Designing a minibinder against a HIT family protein

A tyrosine on a loop of this HIT family protein, set between a lysine and an aspartate, offers a binder both an aromatic ring to lean on and backbone groups for hydrogen bonds.

The target sequence is: MNCPFCTLPKERIVLSNSFGLVIRDGYPISPGHTLVIPHRHIGSFFELEPDERDSLFLLLEESKRGLDKEFQPDGYNIGINDGPSAGQTVPHLHIHLIPRYKYDQEDPRDGVRWIIPEKAKYWTS

Our starting binder, 91 residues long, is: SEAEKKEAEELIKEFLKKLEEGSPEDAIEDVVKKLREKGSSTYVIHRVYPFVSKKLSDFSEKDLREFLKPLKKAMKENRERLKEEGFPPFN

The two are predicted to dock like this:
């Protein structure tokens, strides 16, 4: 199996628990960009068992607290590219935790909508 | 790494000293120059930007946007450097 998330070096791992682990993204879009990843090789968020899902959310919360302390961000975007049509390039689930900072975008409104840029804006000013 | 943490801390101290001696523009220009001269890593740049942004947060939105432009440019240059190095998409 050639999955990069199944073979992560231990030194890359920021946090881990029974069902998952946390790393910093190697090509971060913002300071502190973080990935929360299940140990099991599954591609979709909807394939998670309930205890796996709960475990990943605990890691997400713990990661956020650590990022708050280290970077003091002004907000977060949290997202999943679930499936190739949503842009998933590695078929192993990874939850993006992306810290945001004041004025890191000209207009940050409704950030998630910008995954389809031509349809994102619904306001006129 | 411990070396990167020390580098970031030193750059932050130098930024603060320059800010006390001059203007936000001068302090930011100085830290950006140092980041480039040292070839600072992604980690170092990503420690410096949030600190500067927070330190200057009492300025108006317009002023802060202007002050941060050179540092945002340095982050963009760093991202282009990472693309040239061929970083894996899962990172």
């Amino acid at each position: 199996m050639n999955c990069p998330f199944c073979t992560l070096p231990k030194e890359r791992i920021v946090l881990s628990n029974s069902f998952g682990l946390v790393i910093r993204d190697g090509y971060p879009i913002s300071p502190g960009h973080t990935l929360v990843i299940p140990h099991r090789h599954i591609g979709s968020f909807f394939e998670l068992e309930p205890d796996e899902r709960d475990s990943l959310f605990l890691l997400l919360e713990e990661s956020k607290r650590g990022l708050d302390k280290e970077f003091q961000p002004d907000g977060y975007n949290i997202g999943i590219n679930d499936g190739p049509s949503a842009g998933q390039t590695v078929p192993h689930l990874h939850i993006h935790l992306i810290p945001r900072y004041k004025y890191d975008q000209e207009d940050p409104r409704d950030g998630v909508r910008w995954i389809i840029p031509e349809k994102a804006k619904y306001w006129t000013s | 790494s411990e070396a990167e943490k020390k580098e970031a801390e030193e750059l932050i101290k130098e930024f603060l000293k320059k800010l006390e001696e001059g203007s936000p523009e001068d302090a930011i220009e100085d830290v950006v120059k140092k980041l480039r001269e040292k070839g600072s890593s992604t980690y170092v740049i990503h420690r410096v930007y949030p600190f500067v942004s927070k330190k200057l947060s009492d300025f108006s939105e317009k002023d802060l946007r202007e002050f941060l432009k050179p540092l945002k440019k340095a982050m963009k240059e760093n991202r282009e450097r990472l693309k040239e190095e061929g970083f894996p998409p899962f990172n």

That tyrosine is the target's Tyr103. The binder's fourth helix runs from it to the target's Tyr27, the third helix faces target Pro31 and the stretch from Glu70 to Asp74, and the tail reaches target Pro4 and Phe5. All structures and binding effects here are computed, and none has been tested by experiment. We compare each candidate with the reference, meaning the best design so far.

Is R65V an upgrade over the starting design? No, it is a predicted downgrade. On the fourth helix, Arg65 lies against target Tyr103, forms a salt bridge with Glu106 and hydrogen-bonds to that loop's backbone. With valine, the binder cannot be placed reliably, plausibly because a short, nonpolar side chain cannot supply those polar links.

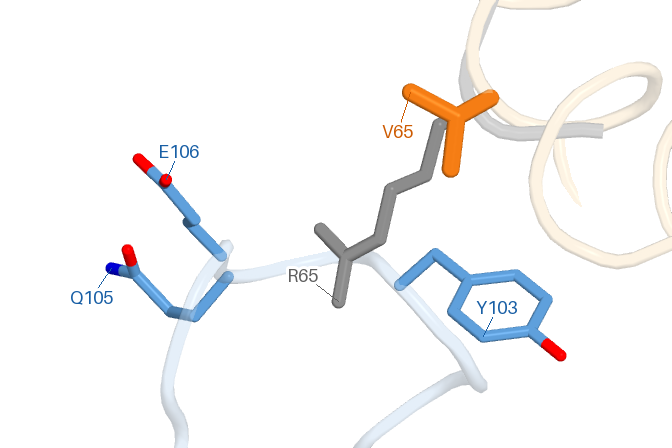
R65V beside target Tyr103, Gln105 and Glu106, with the old side chain gray, the new one orange and the target's residues blue. Each close-up shows one of several predicted models, with close polar atoms joined by dashes; only those that persist from model to model count as bonds in the text.

Is R47Y a neutral change? Yes, predicted binding is about the same, and we keep the reference. Arg47 on the third helix rests against target Glu70, whereas tyrosine only grazes Glu70 and Phe71. New contacts elsewhere, with target Tyr27 and Leu35, may compensate.

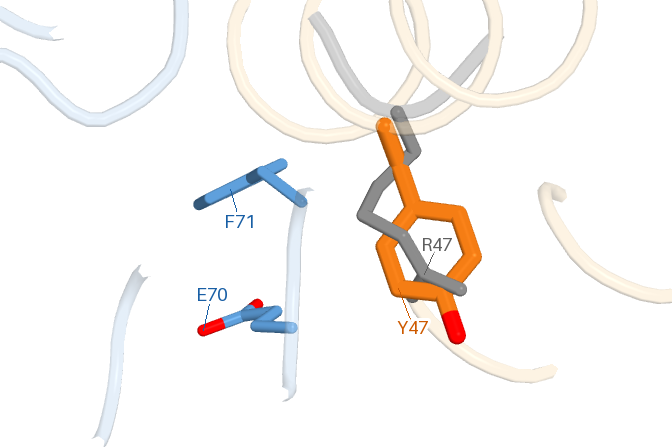
R47Y near target Glu70 and Phe71.

Would S53N+L64H+N91S be preferred over the reference? Yes, it is predicted to bind far better, and it becomes the reference. Asn53 hydrogen-bonds to the backbone of target Lys102, which the shorter serine hardly reaches. His64 takes over leucine's contact with target Tyr103. At the tail's tip, the loosely placed Asn91 gives way to a serine whose backbone bonds to target His94. Binder Arg47 also gains a salt bridge with target Glu70. The added polar links probably help, but we cannot credit any single substitution.

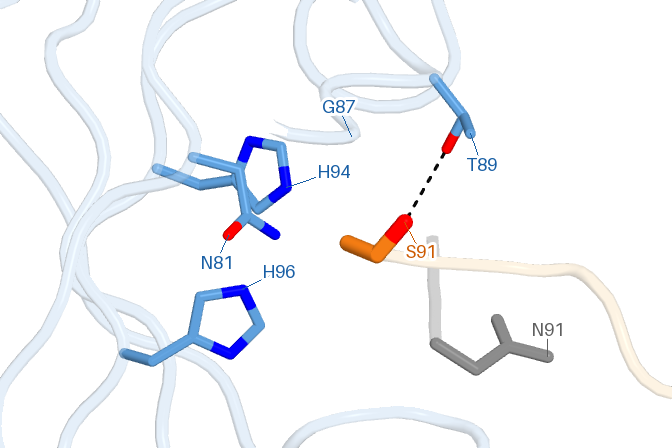
N91S near target Thr89, His94 and His96, with the old binder laid onto the new pose.

Can E61Q+L82P+K83L+F87M out-bind this reference? No, it is predicted to fall far short, with no dependable bound arrangement. In the reference, Glu61 touches target Tyr103, while Leu82, Lys83 and Phe87 gather around target Tyr27. Proline tends to break helices, so position 82 is a suspect, though the other substitutions may share the blame.

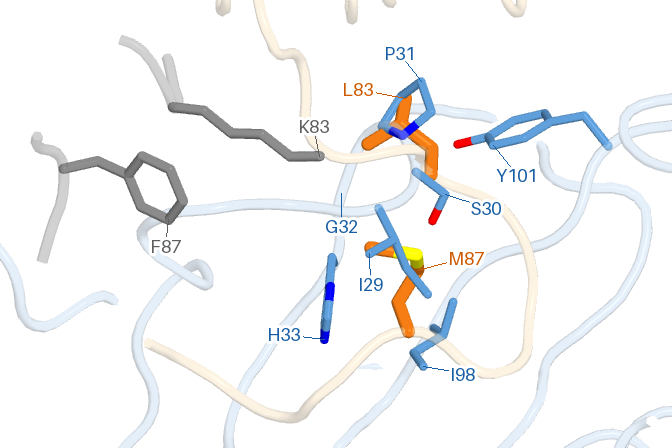
F87M and K83L, with the candidate laid onto the earlier pose and target residues including Ile29, Pro31 and Tyr101.

Any binding benefit from R47I+K72R+R79A+L82V? None; it is a predicted liability. Ile47 gives up the salt bridge to target Glu70, Arg72 loses lysine's bond to the backbone of target Tyr103, and Ala79 lets go of target Tyr27 and Pro28. Val82 still meets Tyr27, but the tail's bond to target His94 disappears. The combined loss of polar links likely explains the decline.

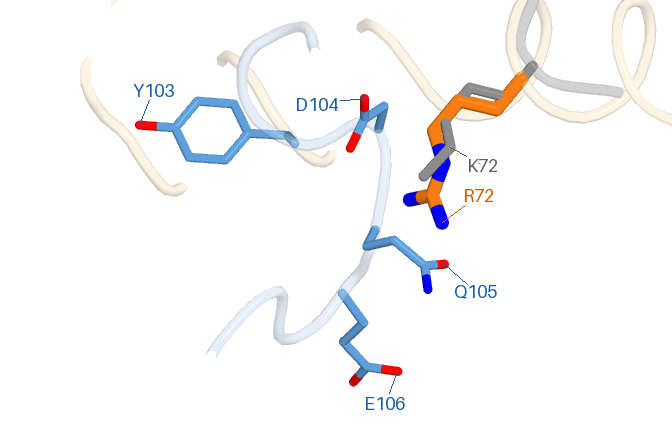
K72R beside the target loop from Tyr103 to Glu106.

Is H46M+R47Y+H64L a step up? No, it is a large predicted step down, and its position on the target is uncertain. It replaces His46 against target Pro28 and Pro31, Arg47 against target Glu70 and Phe71, and His64 against target Tyr103. R47Y is harmless in the starting design, but here it removes a salt bridge, so its cost may differ.

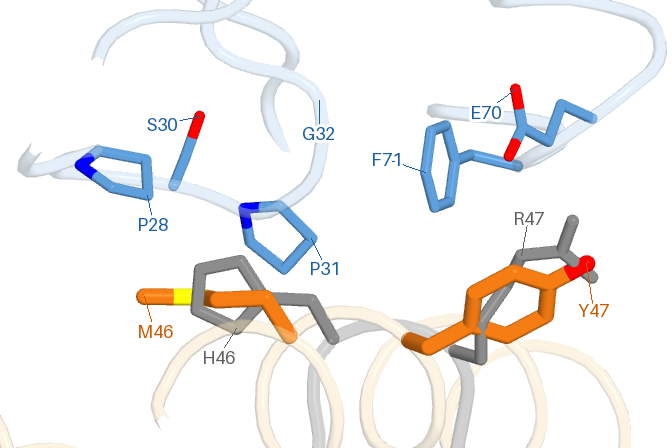
H46M and R47Y with target Pro28, Pro31, Glu70 and Phe71.

Does P50A+N53D+L82V+F87Y leave binding unchanged? No, it is strongly detrimental in the prediction, and no trustworthy complex emerges. The reference uses Pro50 against target Pro31 and Tyr101, and Leu82 and Phe87 against target Tyr27. Aspartate cannot donate a hydrogen bond as Asn53 can, which might break the link to target Lys102, but this candidate does not isolate the cause.

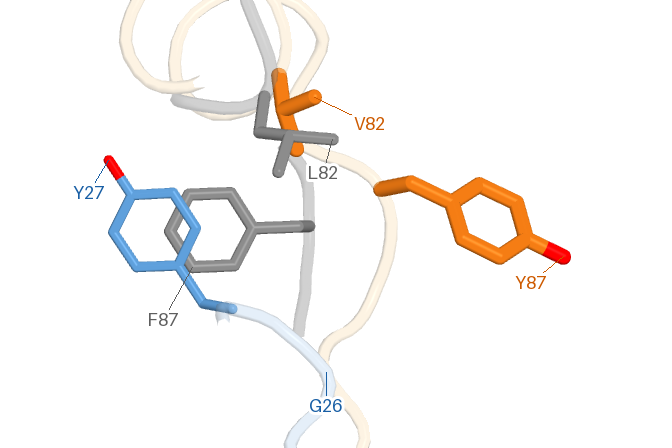
F87Y and L82V near target Gly26 and Tyr27, with the candidate laid onto the earlier pose.

Would we prefer P50A alone to the reference? Yes, it is predicted to bind better, and we carry it forward. Ala50 keeps target Tyr101 and trades Pro31 for Phe71. Binder Tyr49 takes up Pro31 and binder Tyr43 bonds to target Glu70, although a bond to target Gln72 and a contact with Asp104 go. A small, helix-friendly residue may let the third helix settle more comfortably. Notice that a losing combination can hide a useful substitution.

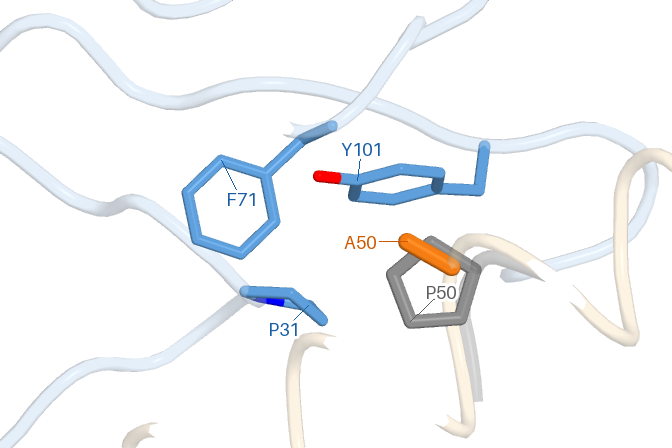
P50A among target Pro31, Phe71 and Tyr101.

Can R47H+R79M+F87V+F90L outdo the reference? Yes, by prediction it can, and it takes over as reference. His47 adds a hydrogen bond to target Glu70. Met79 and Val87 press against target Tyr27, which their predecessors now only skim, and the valine's backbone bonds to it. Leu90 keeps target Pro4 and Phe5 and adds Leu8 and Ile23, suggesting that it fits this nonpolar patch better than a rigid ring does. The gain belongs to the set as a whole.

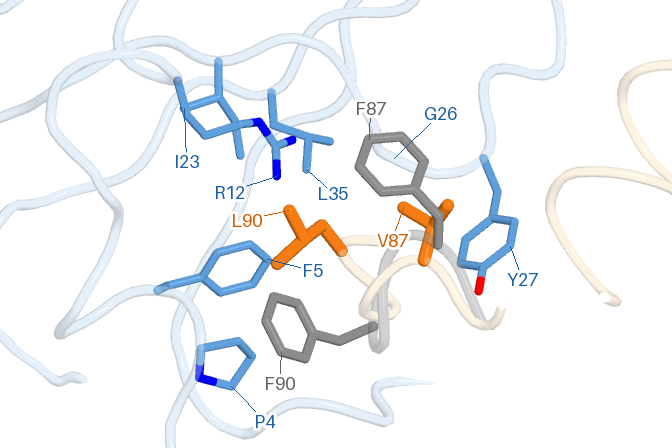
F90L and F87V with target Pro4, Phe5, Ile23 and Tyr27.

Is anything gained from Y43H+H46S+A50F? Nothing; predicted binding is far worse, with no convincing placement. Tyr43 now scarcely meets target Glu70, so the other changes look more suspect. Serine may be too small to replace His46 against the target prolines, and phenylalanine too large for Ala50's place beside target Phe71 and Tyr101.

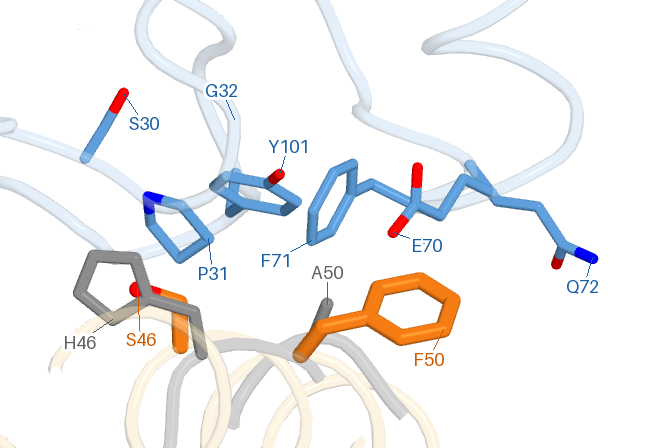
A50F and H46S near target Pro31, Phe71 and Tyr101.

Is Y43W+H47Q+Y49F+E61D an upgrade? No, it is a large predicted downgrade. Trp43 and Gln47 both bond to target Glu70, Phe49 keeps the tyrosine's contacts, and Asp61 adds a salt bridge to target Lys102 and a bond to Tyr103. However, binder Arg65 loses its bonds to the backbone of target Tyr103, Gln105 and Glu106. That may matter, though the contacts do not readily explain so steep a fall.

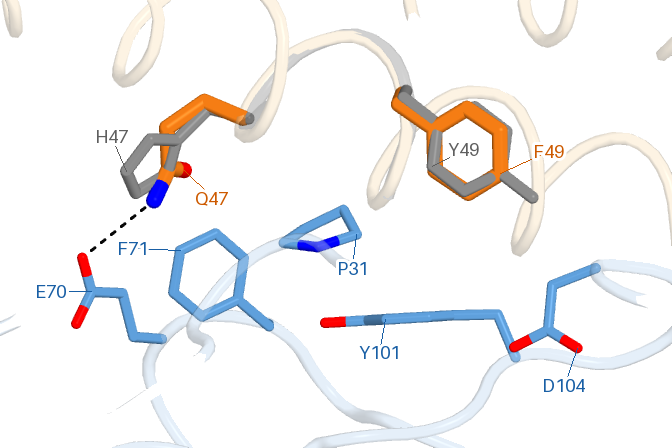
H47Q and Y49F with target Pro31, Glu70, Phe71 and Tyr101.

Is H46Q neutral for binding? No, it is predicted to be highly detrimental. Glutamine still lies against target Pro28 and Pro31 and even adds a bond to the backbone of Gly32. Elsewhere, the binder gains a bond to target Thr89 and loses one to Asp104. These exchanges leave the large loss unexplained; perhaps the flat histidine ring fits the prolines especially well.

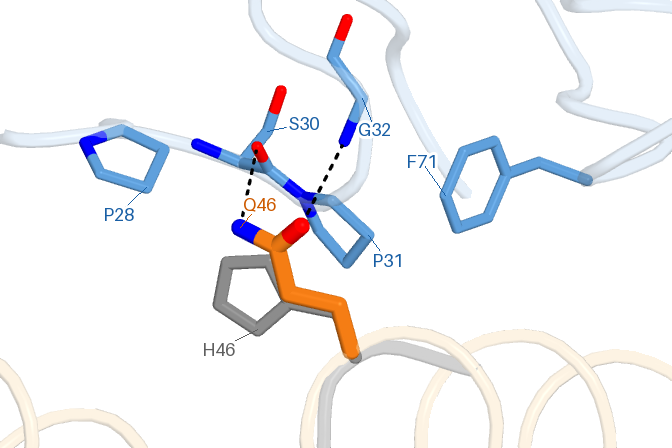
H46Q beside target Pro28, Pro31 and Gly32.

Would A50W+M75K+L82F be the better choice for engaging the target? No, the reference is expected to bind far better, and the candidate has no reliable bound position. Tryptophan may crowd target Phe71 and Tyr101, lysine brings charge where Met75 covers target Pro31, and phenylalanine adds bulk where Leu82 meets target Tyr27. Any of these could be responsible.

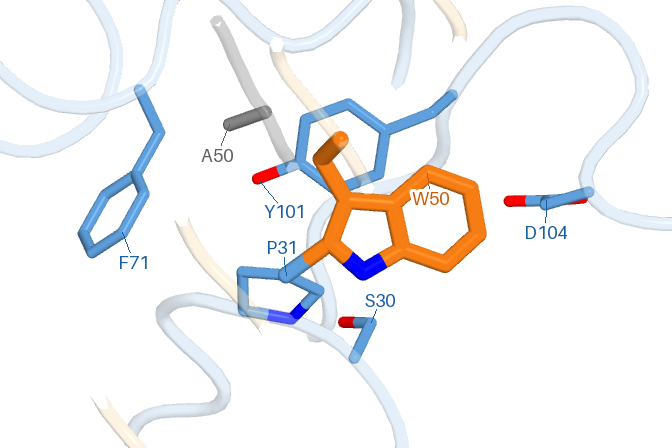
A50W among target Pro31, Phe71 and Tyr101.

Can S91G out-bind the reference? No, the prediction is roughly a tie, so serine stays. Glycine loses the hydrogen bond to target Asp25 but keeps its backbone bond to target His94. We can infer that the serine's hydroxyl adds little here.

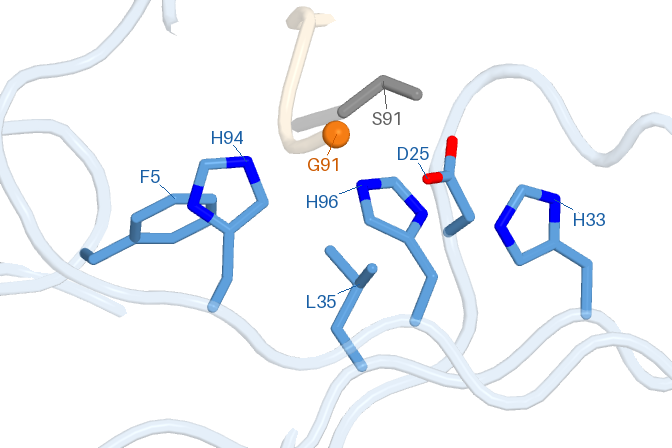
S91G near target Asp25, His94 and His96.

Any benefit from E61Q? None; it weakens modelled binding. Glu61 lies against target Tyr103, whereas glutamine makes no lasting contact, and binder Arg65 again loses its bonds to that loop's backbone. Glu61 sits a helical turn from Arg65 and may hold it in place. Since the candidate carrying Asp61 loses the same bonds, both charge and length may count.

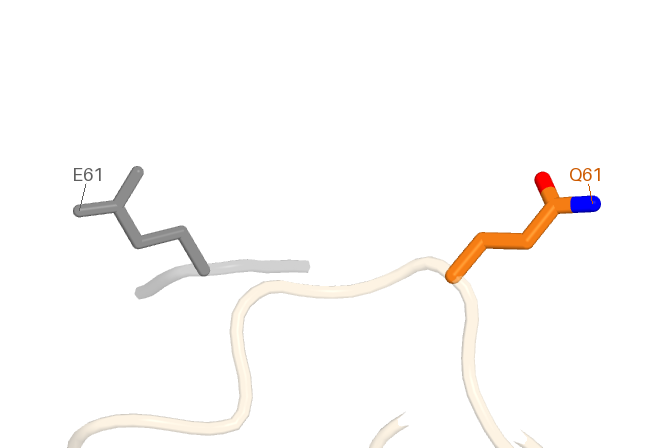
E61Q with the old binder laid onto the new pose and no target residue near enough to draw.

Does K54P+L82I+L90V improve on the reference? No, predicted binding drops sharply. Proline removes Lys54's salt bridge to target Asp74 and its contact with Gln72, and may distort the third helix. Ile82 still meets target Tyr27, but the shorter Val90 retains only Phe5 of the target's nonpolar patch. Both losses could contribute.

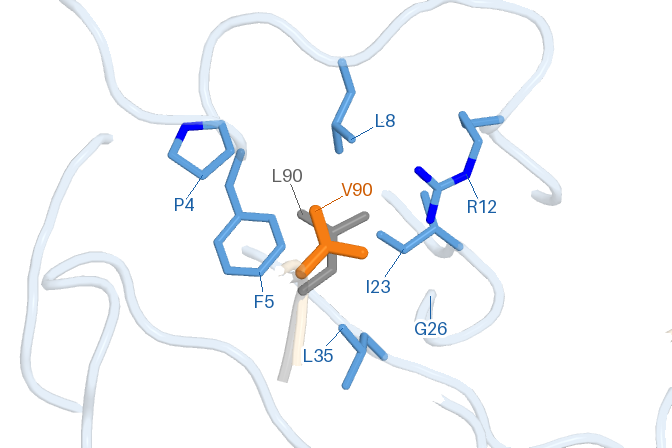
L90V with target Pro4, Phe5, Leu8 and Ile23.

Is G22S+M79R+L90F+S91N a neutral change? No, it is computed to be detrimental. Position 22 makes no steady contact either way, and the rest restore starting residues. Arg79 only brushes target Tyr27, Phe90 keeps just target Phe5, and Asn91 loses the bonds to target Asp25 and His94. A looser hold at this end of the binder is the likely cost.

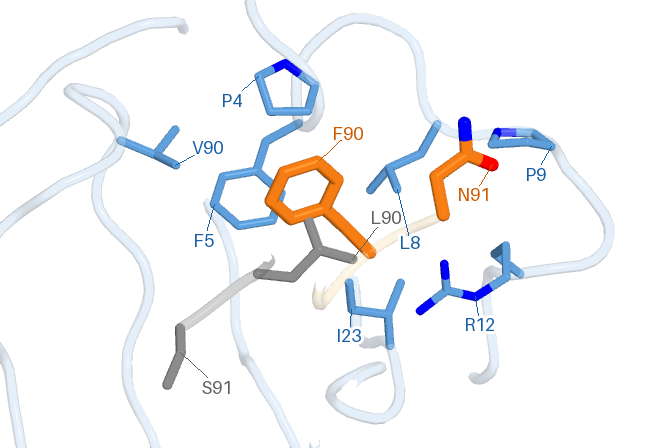
L90F and S91N near target Pro4, Phe5, Leu8 and Ile23, with the old binder laid onto the new pose.

Would Y43L+G86I+V87A+S91T be preferred? No, the reference is predicted to bind better. Position 43 stays peripheral. Ile86 gains contact with target Tyr27, but Ala87 loses valine's packing and backbone bond there. The backbone of Thr91 bonds to target Thr89 instead of His94, and binder Leu90 leaves target Phe5 and Ile23, suggesting that the tail has shifted.

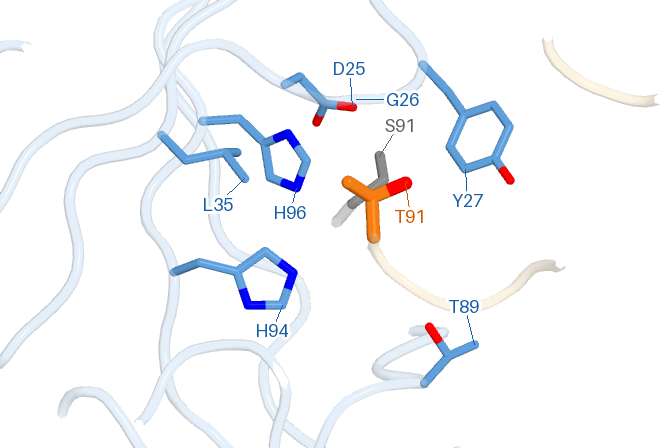
S91T near target Asp25, Thr89 and His94.

Can K54S+L82E+P88N beat the reference? No, its predicted binding falls far short. Ser54 loses the salt bridge to target Asp74, and both Glu82 and the unchanged Met79 lose contact with target Tyr27. Position 88 remains marginal. Removing a charge pair while putting an acid in a nonpolar contact probably outweighs a new contact between binder Pro89 and target Gly26.

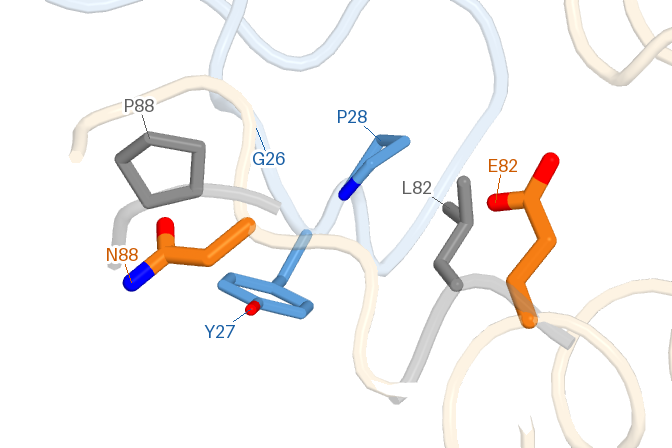
L82E and P88N beside target Gly26, Tyr27 and Pro28.

The best design is therefore the reference carrying R47H+P50A+S53N+L64H+R79M+F87V+F90L+N91S. It is predicted to bind far better than the start, and its interface is modelled with confidence.

Its sequence is: SEAEKKEAEELIKEFLKKLEEGSPEDAIEDVVKKLREKGSSTYVIHHVYAFVNKKLSDFSEKDHREFLKPLKKAMKENMERLKEEGVPPLS

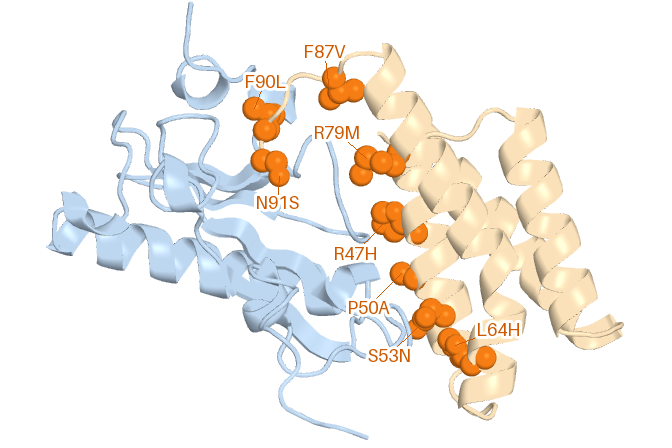
The final complex, with the target pale blue, the binder pale orange and side chains that differ from the start as orange spheres.

What, then, does this target want? On the binder's third helix, the predictions favor histidine at 46 against target Pro28 and Pro31, and a small alanine at 50 beside target Phe71 and Tyr101. On the fourth, they favor Glu61 and Arg65 at the target loop from Tyr103 to Glu106. Single substitutions support each of these choices.

With less certainty, because the evidence comes from combinations, they favor polar partners on the binder: His47 for target Glu70, Asn53 for the backbone of target Lys102, and Lys54 for target Asp74. They also favor nonpolar side chains at binder positions 79, 82 and 87 around target Tyr27, leucine at 90 on the patch around target Phe5, and serine or glycine at 91 with its backbone reaching target His94.

The predictions argue against proline in the contacting helices, bulk at position 50 and an acid at 82. Even mild-looking swaps at 46 and 61 deserve caution, because an added hydrogen bond or a similar shape does not ensure that predicted binding holds.